The target was an ArnR1-like winged helix-turn-helix domain-containing protein from unclassified Candidatus Bathyarchaeota.

Target sequence: MRPRRRSRLEILYLILKSCEKGASKTQITYDARINFRISMQYLNLLEERNLVQTQQVGDRSIYKLTEKGSLLLHHLEEAVKLLQADGIPLPGGASTEG

Starting antibody Fv, with VH and VL each numbered sequentially: VH: EVQLVQSGAEVKKPGESLKISCKGSGYTFTKYWIGWVRQMPGKGLEWMGIIYPDDGVTRYSPSFQGQVTISADKSITTAYLQWSSLKASDTAMYYCARAEDESDPATLGLWGQGTLVTVSS VL: DIVMTQTPLSSPVTLGQPASISCRSSQSHLLINFYYYLSWLQQRPGQPPRLLIYEGSNRASGVPDRFSGSGAGTDFTLKISRVEAEDVGVYYCMQTLKGPFTFGGGTKVEIK

Predicted structure:
């Protein structure tokens, strides 16, 4: 497992975005640039919080946003738009050099 | 030894179909993403798309969406890149590459030797 | 698509001297630290690409410590502290922040 260098909010946003039109765990893993262990951790949490729901399609589980999940994604997108439209630089993490 | 071995060079005419292969060995094939990268003669690298062999999920670069098909046969640990109708502009070196880590699509750590495809009119 | 712009296009270097290769992204994101989605590849003449640096600054297995990656914001650098003859080739940055993944245009390192 890679060391965590990304905020939990970054990962959450990407997962929610991937689920917008329905996505399998594998698609979410690719779309959010994470691994399967991390994707399952977040998907279990999001399901527990009623932010995503699953639907079986054949032998795969498809994750979709609930109404609550769609609302969360909308608010995240609006916040990003406001910050970028104002030209405010994104807060960066510390750079790591090898 | 962990490796990706690609099929041999191809010389084709425009309009012909082609399917090139990338065989993985020495590791659990189904647990690693496989990507395809094009390098046109004298040019840089272009990411074409990626597949997760366990379930066949693919993602394509928009430039290649509908132009090629990426597939895998996990029973023989082989990924494929396929054209239904080649163009002269498809002349290039094609590489397959495996993700460095299991289940992580982001880092292309293991590379095949390349397959030169020449399409001459 | 995220455009990665590399400079210089060619870097002739005297053996034993340093080389520095720059890569700039066309995009940044509020929620995402781009640095951790950047890789560097080396392509020696006639060979397939080889992973050098991943997640910004981590050296891949077997990569000598004369190679180092750094960066902040949308600007990233690969440094070779002392160029050796075997370092001749083309170097690419690659972003995996957002699909489609994209490469920089390449920087040719050559001995002058």
């Amino acid at each position: 497992m890679r060391p965590r260098r990304r905020s939990r909010l970054e990962i959450l946003y990407l997962i929610l975005k991937s689920c917008e039109k329905g996505a399998s765990k594998t698609q979410i893993t690719y779309d959010a640039r994470i691994n399967f262990r991390i994707s399952m951790q977040y998907l279990n949490l999001l399901e527990e919080r009623n932010l995503v729901q699953t639907q079986q399609v054949g032998d795969r589980s498809i994750y979709k946003l609930t109404e609550k999940g769609s609302l969360l994604l909308h608010h995240l997108e609006e916040a990003v738009k406001l910050l970028q439209a104002d030209g405010i630089p994104l807060p960066g993490g510390a750079s790591t050099e090898g | 030894e962990v490796q990706l071995v690609q099929s041999g060079a191809e010389v084709k005419k425009p309009g012909e179909s082609l399917k090139i292969s990338c065989k993985g060995s020495g590791y659990t094939f189904t647990k690693y993403w496989i990507g395809w990268v094009r390098q046109m003669p004298g040019k840089g690298l272009e990411w074409m798309g990626i597949i997760y062999p366990d379930d066949g999920v693919t993602r394509y670069s928009p430039s290649f969406q509908g132009q090629v098909t990426i597939s895998a046969d996990k029973s023989i640990t082989t990924a494929y890149l396929q054209w239904s109708s080649l163009k002269a502009s498809d002349t290039a070196m094609y590489y397959c590459a495996r993700a460095e880590d299991e289940s992580d699509p982001a880092t292309l750590g293991l590379w095949g030797q390349g397959t030169l495809v020449t399409v001459s009119s | 698509d995220i455009v990665m712009t590399q400079t210089p296009l060619s870097s002739p270097v005297t053996l034993g001297q340093p080389a520095s290769i720059s890569c700039r992204s066309s995009q940044s994101h509020l929620l995402i630290n781009f640095y951790y989605y950047l890789s560097w590849l080396q392509q020696r003449p006639g060979q397939p690409p080889r992973l050098l640096i991943y997640e910004g600054s981590n050296r891949a297995s077997g990569v000598p410590d004369r190679f180092s990656g750094s960066g902040a914001g949308t600007d990233f650098t690969l440094k070779i502290s002392r160029v050796e003859a075997e370092d001749v080739g083309v170097y690419y940055c690659m972003q995996t922040l957002k699909g489609p993944f994209t490469f920089g245009g390449g920087t040719k390192v050559e001995i002058k």

All structures and effects of substitutions were inferred from computational predictions, not measured.

The first variant was VL Phe101→Glu, in CDR-L3, where the phenylalanine lay against target Tyr30 and Arg33. It scored above the starting design and was carried forward. The glutamate formed a hydrogen bond to Tyr30 and a salt bridge with Arg33, although VH Trp47 lost contact with Tyr30. A carboxylate probably suited these polar side chains better than an aromatic ring did.

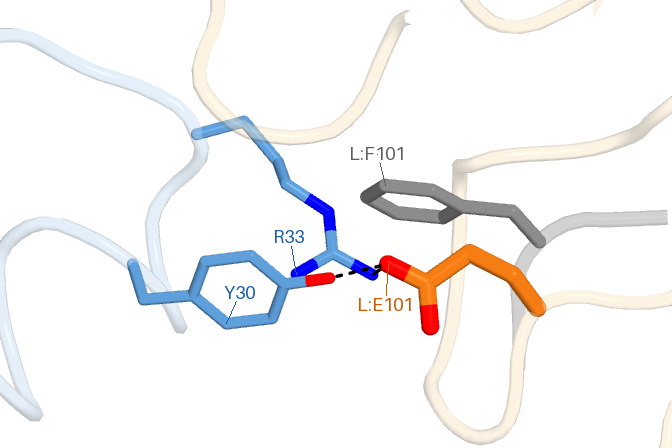
VL Phe101→Glu beside target Tyr30 and Arg33, with the old side chain gray, the new one orange and target residues blue. Throughout, dashed lines are the polar contacts of just the one model drawn; the text counts only contacts that most of the models share.

Next came VH Tyr52→Asn/VH Asp55→Arg/VL Ile32→Val. In CDR-H2, Tyr52 touched target Thr26 and Phe36, and Asp55 hydrogen-bonded to Thr26; in CDR-L1, Ile32 met target Glu10, Tyr13 and Leu14. The variant scored far below the best design so far and was dropped. It could not be placed reliably on the target, and no single substitution could be blamed.

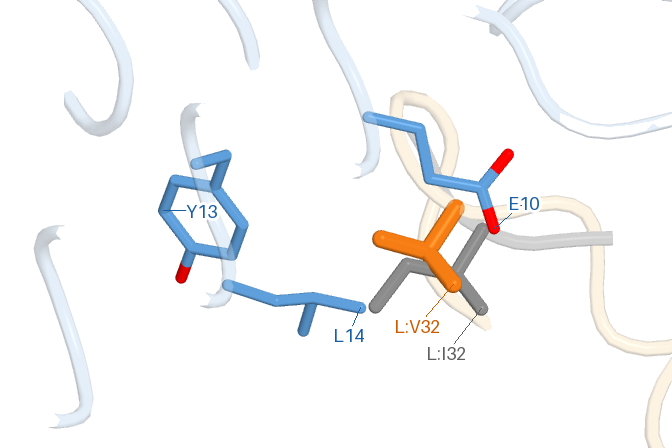
VL Ile32→Val with target Glu10, Tyr13 and Leu14.

VL Leu30→Gln changed a CDR-L1 leucine that rested on target Val80, Leu83, Gln84 and Leu90. Predicted binding was about the same, and leucine stayed. Glutamine kept the Val80 contact and hydrogen-bonded to Gln84 but lost both target leucines, so the polar gain may have offset the hydrophobic loss.

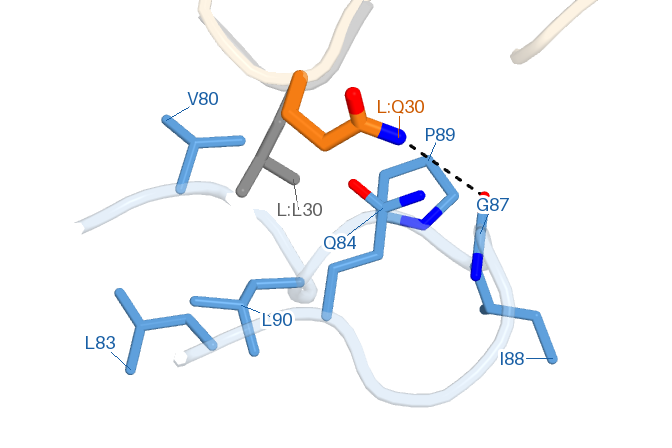
VL Leu30→Gln near target Val80, Leu83, Gln84 and Leu90.

VH Tyr52→Gln replaced the ring that contacted target Thr26 and Phe36. This variant was expected to be a weaker binder and was not kept. Glutamine reached only Thr26, and a new contact between VL Tyr36 and target Arg6 did not compensate. The aromatic pairing with Phe36 probably mattered.

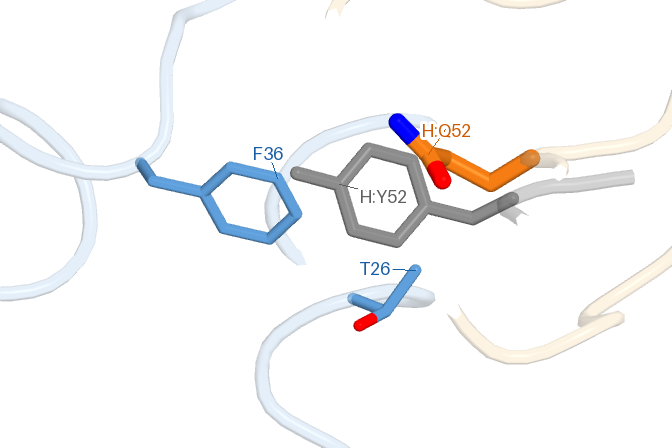
VH Tyr52→Gln with target Thr26 and Phe36.

In CDR-H3, VH Ala106→Ser added a hydroxyl to a small residue sitting against target Tyr30 and Arg33. It scored above the best design so far and took its place. Serine hydrogen-bonded to target Arg5 and the backbone of Arg33. VH Ser103 also gained packing and a backbone hydrogen bond at target Phe36, and VH Trp47 returned to Tyr30. These gains apparently outweighed the contacts lost between VH Pro105 and Arg33 and between VL Tyr37 and target Glu10.

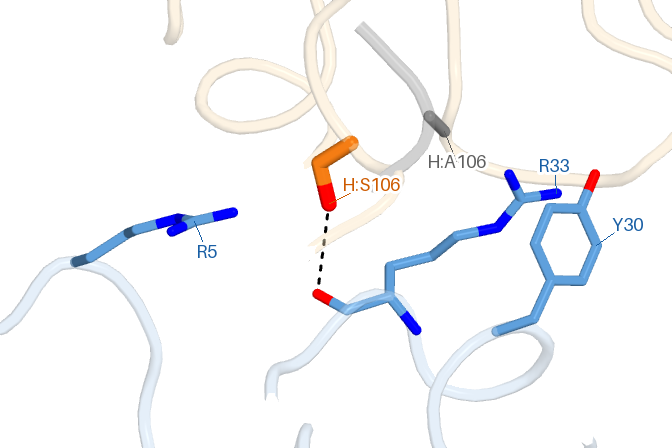
VH Ala106→Ser with target Arg5, Tyr30 and Arg33.

VH Pro105→Glu/VL Leu30→Ile/VL Leu97→Phe altered three loops. Pro105 in CDR-H3 contacted target Tyr30, Leu30 covered the patch around target Leu83, and Leu97 in CDR-L3 only grazed target Arg33. The combination was expected to bind more weakly and was set aside. The antibody shifted, and VH Ser103 and Ser106 lost their hydrogen bonds to the target backbone. Isoleucine retained most of its patch, while the glutamate and phenylalanine made only marginal contact. Removing the proline may have loosened CDR-H3, but that was not tested alone.

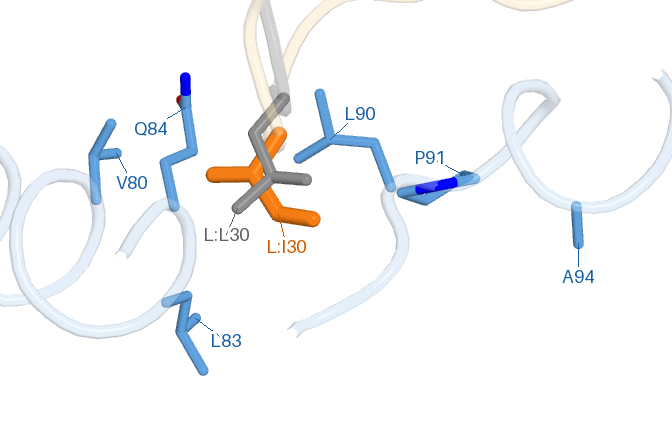
VL Leu30→Ile near target Val80, Leu83, Gln84 and Leu90.

VH Asp101→Glu lengthened a CDR-H3 residue that by then had no consistent target contact. The variant scored about level with the best design so far and was not adopted. Glutamate found no steady partner either, and VL Ile32 lost touch with target Leu14 at no evident cost.

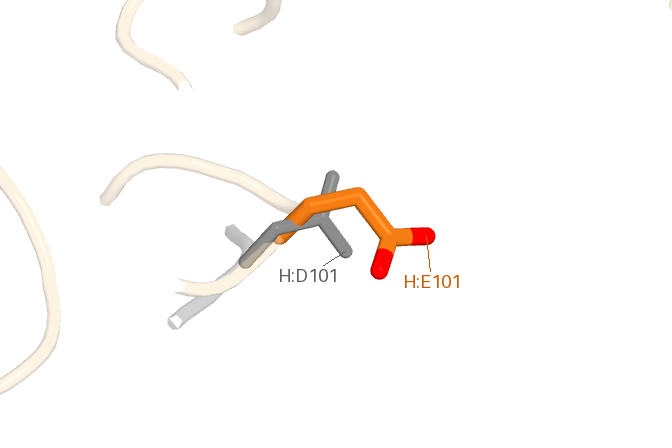
VH Asp101→Glu, with no target residue close enough to draw.

That substitution reappeared in VH Asp101→Glu/VL His29→Ser/VL Leu97→Met. His29 in CDR-L1 lay against target Tyr13, while Leu97 brushed target Arg33. Expected to be a stronger binder, this variant became the best design so far. The contacts did not explain why: serine only skimmed target Gln84, methionine only skimmed Arg33, and glutamate remained unpaired. Since the VH substitution was neutral alone, one or both VL substitutions probably contributed.

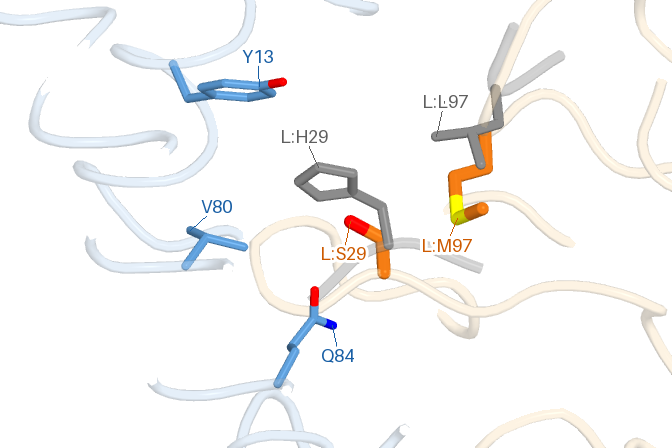
VL His29→Ser/VL Leu97→Met with target Tyr13, Val80 and Gln84.

VH Ser103→Tyr/VH Pro105→Asp/VL Glu101→His followed. Ser103 touched target Asn35 and Phe36 and bonded to the latter's backbone, Pro105 met target Tyr30, and Glu101 held target Tyr30 and Arg33. The result scored far below the best design so far and was discarded. No dependable binding arrangement emerged. Crowding by tyrosine, a looser loop and loss of the salt bridge were all plausible causes.

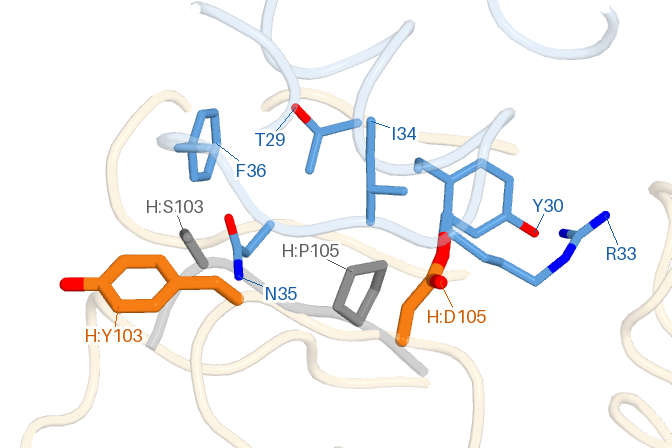
VH Ser103→Tyr/VH Pro105→Asp near target Tyr30, Arg33, Asn35 and Phe36.

VL Leu30→Ile was then tried alone, with the leucine now contacting target Leu83 and Leu90. Expected binding was essentially unchanged, so leucine remained. Isoleucine preserved both contacts and added target Gln84, suggesting that this patch tolerated either branching pattern.

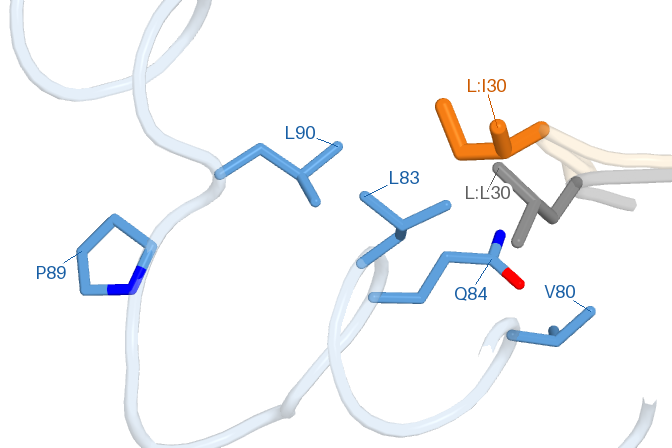
VL Leu30→Ile with target Val80, Leu83, Gln84, Pro89 and Leu90.

VH Asp104→Ser removed a CDR-H3 charge at the fringe of target Arg33, Ile34 and Asn35. It scored on a par with the best design so far and was not retained. Serine stayed peripheral, and VH Ser103 lost its Asn35 contact. The aspartate, which had no salt bridge at this stage, seemed to contribute little.

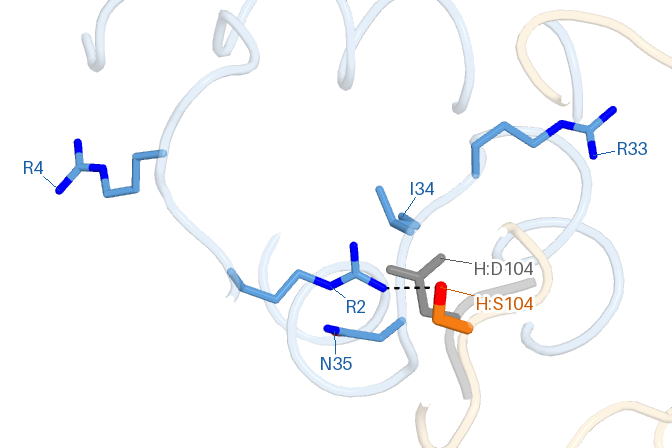
VH Asp104→Ser near target Arg33, Ile34 and Asn35.

VL Glu101→Phe restored the starting residue where glutamate hydrogen-bonded to target Tyr30 and paired with target Arg33. The reversion was expected to be a much weaker binder, and glutamate stayed. Phenylalanine lay against both residues but could form neither polar interaction. A new hydrogen bond from the VL Met97 backbone to Arg33 was apparently no replacement.

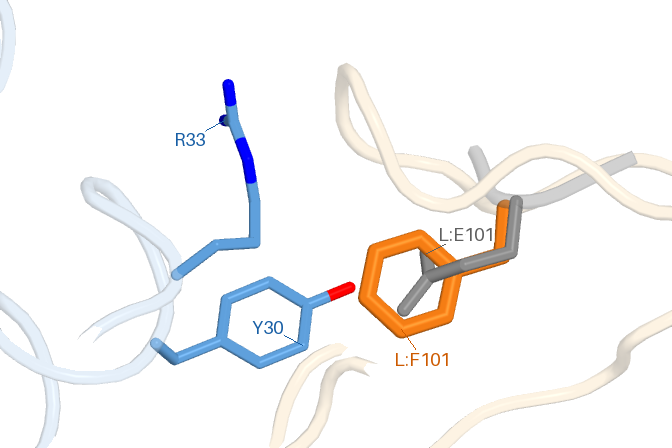
VL Glu101→Phe with target Tyr30 and Arg33.

VH Ser103→Asp/VH Asp104→Ser/VL Tyr36→Gly changed the serine at target Asn35 and Phe36, its loosely engaged neighbor, and a CDR-L1 tyrosine lying against target Arg4 and Arg5. It scored below the best design so far and was dropped. Asp103 touched Phe36 without the backbone hydrogen bond, and Gly36 scarcely reached Arg5. The antibody moved and made new contacts, including hydrogen bonds from VH Ser104 to the target Ile34 backbone and from VL Ser29 to target Glu10. Because Asp104→Ser was neutral alone, the other substitutions were the likelier causes.

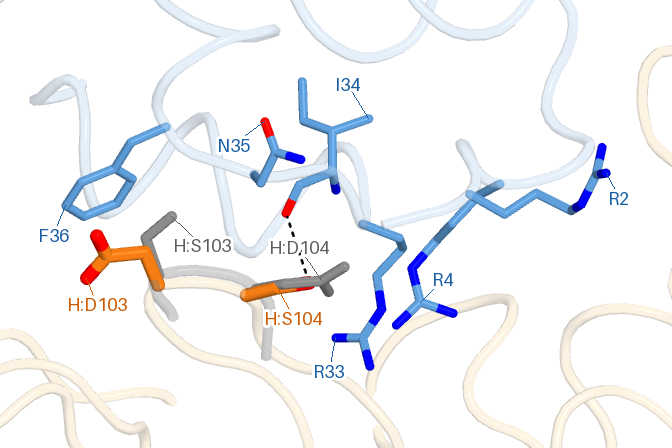
VH Ser103→Asp/VH Asp104→Ser near target Arg33, Ile34, Asn35 and Phe36.

In VH Tyr52→Val/VH Glu101→Asp/VL Tyr35→Phe, only Tyr52 had steady partners beforehand, target Thr26 and Phe36. This variant scored far below the best design so far and was rejected. Its placement on the target was uncertain. Losing the Tyr52 ring was a reasonable suspect given the glutamine result, though valine was never tested alone.

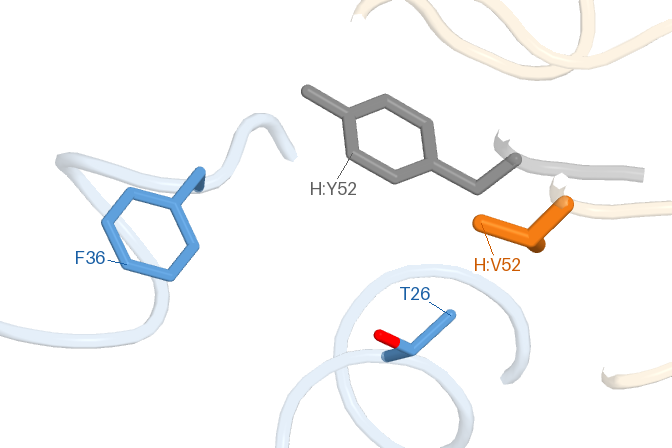
VH Tyr52→Val with target Thr26 and Phe36.

VL Glu101→Arg reversed the charge on the residue engaging target Tyr30 and Arg33. Much weaker binding was predicted, and the substitution was not kept. Arginine still touched and hydrogen-bonded to Tyr30, but the salt bridge disappeared, as did the contacts of VH Trp47 with Tyr30 and VH Ser103 with target Asn35. The hydrogen bond alone seemed insufficient, particularly with a positive charge near Arg33.

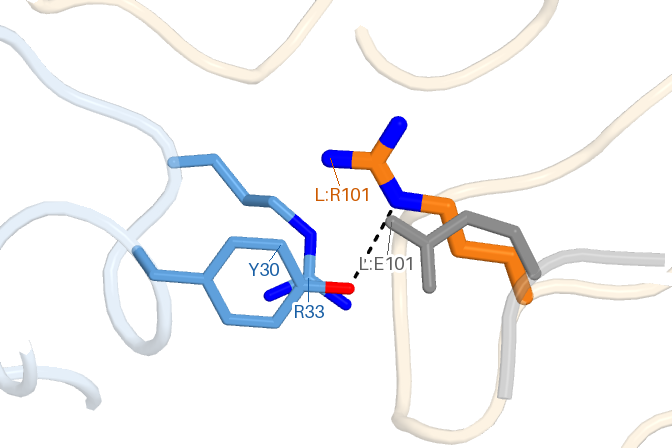
VL Glu101→Arg with target Tyr30 and Arg33.

VH Arg59→Ser shortened a CDR-H2 side chain that ran along target Gln27 and Tyr30 and formed a salt bridge with target Asp31. The variant scored below the best design so far, leaving arginine in place. Serine retained only Tyr30, which lost its contact with VH Trp47. Both the reach and the charge of arginine probably helped.

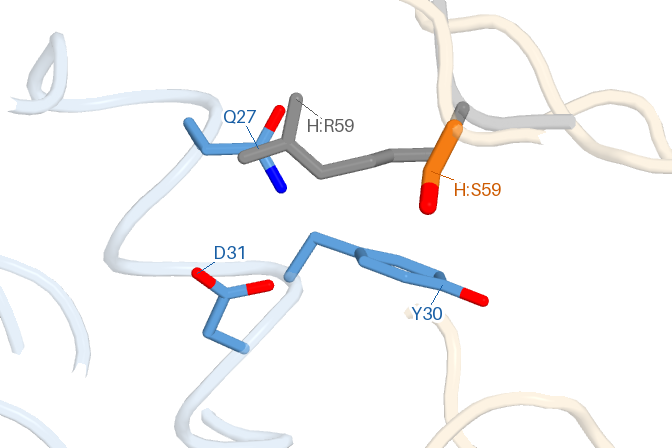
VH Arg59→Ser with target Gln27, Tyr30 and Asp31.

VL Glu101→Tyr put a phenol in place of the carboxylate bonded to target Tyr30 and Arg33. It was expected to be a weaker binder and was set aside. Tyrosine touched Tyr30 without a hydrogen bond, while the VL Met97 backbone bonded to Arg33. The missing salt bridge again fitted the decline, but the contacts did not explain why tyrosine cost less than phenylalanine.

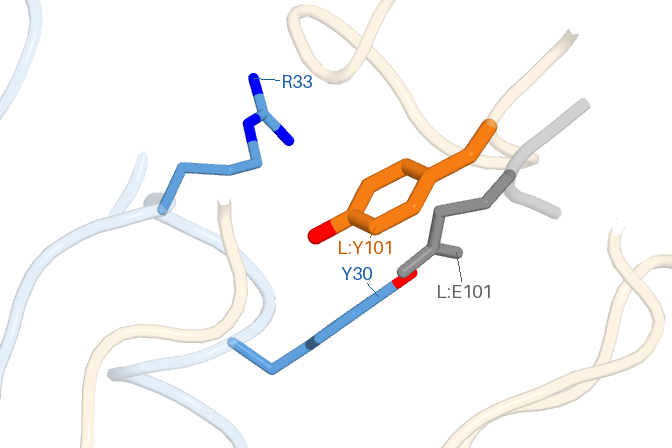
VL Glu101→Tyr with target Tyr30 and Arg33.

VH Phe29→Ser replaced a CDR-H1 residue with no persistent target contact. It scored far below the best design so far and was discarded. Serine made no steady contact either, yet VH Ser103 lost its contact with target Asn35 and its hydrogen bond to the target Phe36 backbone. Phenylalanine here commonly anchors CDR-H1 in the antibody core, so its removal may have disturbed neighboring loops.

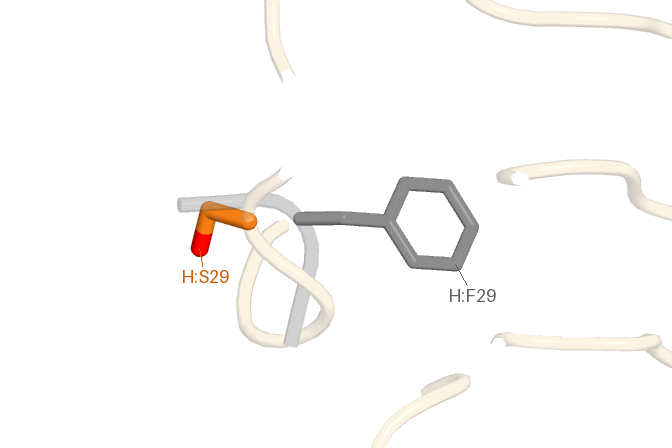
VH Phe29→Ser, with no target residue close enough to draw.

The best design overall carried VH Asp101→Glu/VH Ala106→Ser/VL His29→Ser/VL Leu97→Met/VL Phe101→Glu. It was expected to be a much stronger binder than the starting design, and its interface was predicted with confidence.

Final sequence: VH: EVQLVQSGAEVKKPGESLKISCKGSGYTFTKYWIGWVRQMPGKGLEWMGIIYPDDGVTRYSPSFQGQVTISADKSITTAYLQWSSLKASDTAMYYCARAEEESDPSTLGLWGQGTLVTVSS VL: DIVMTQTPLSSPVTLGQPASISCRSSQSSLLINFYYYLSWLQQRPGQPPRLLIYEGSNRASGVPDRFSGSGAGTDFTLKISRVEAEDVGVYYCMQTMKGPETFGGGTKVEIK

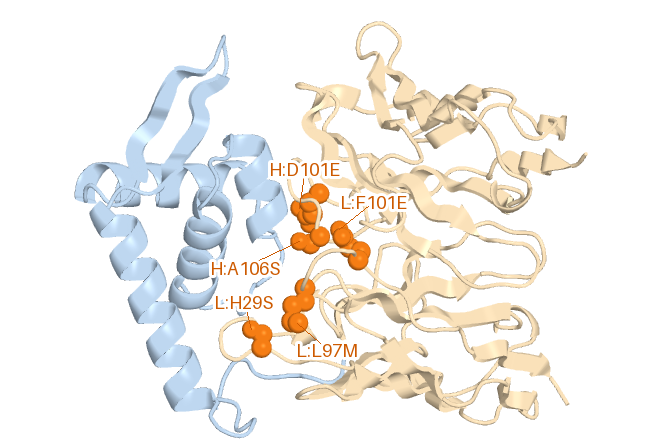
The final complex, with the target pale blue, the antibody pale orange and side chains that differ from the start as orange spheres.

The predictions favored an interface centered on target Tyr30 and Arg33, with glutamate at VL 101 to engage both and a small hydrogen-bonding serine at VH 106. Around this center, they preferred an aromatic ring at VH 52 against target Thr26 and Phe36, and a long positive side chain at VH 59 opposite target Asp31. VH Trp33 and Ile50 also lined Tyr30, and VL Leu31 covered target Leu9, Tyr13 and Val80, but these were never varied. VL 30, VH 101 and VH 104 tolerated the single substitutions tried.

The predictions disfavored aromatic or positive residues at VL 101 and the removal of VH Phe29, despite its lack of steady target contact. They also suggested keeping VH Asp55, Ser103 and Pro105 and VL Ile32 and Tyr36, although that evidence came only from combined substitutions.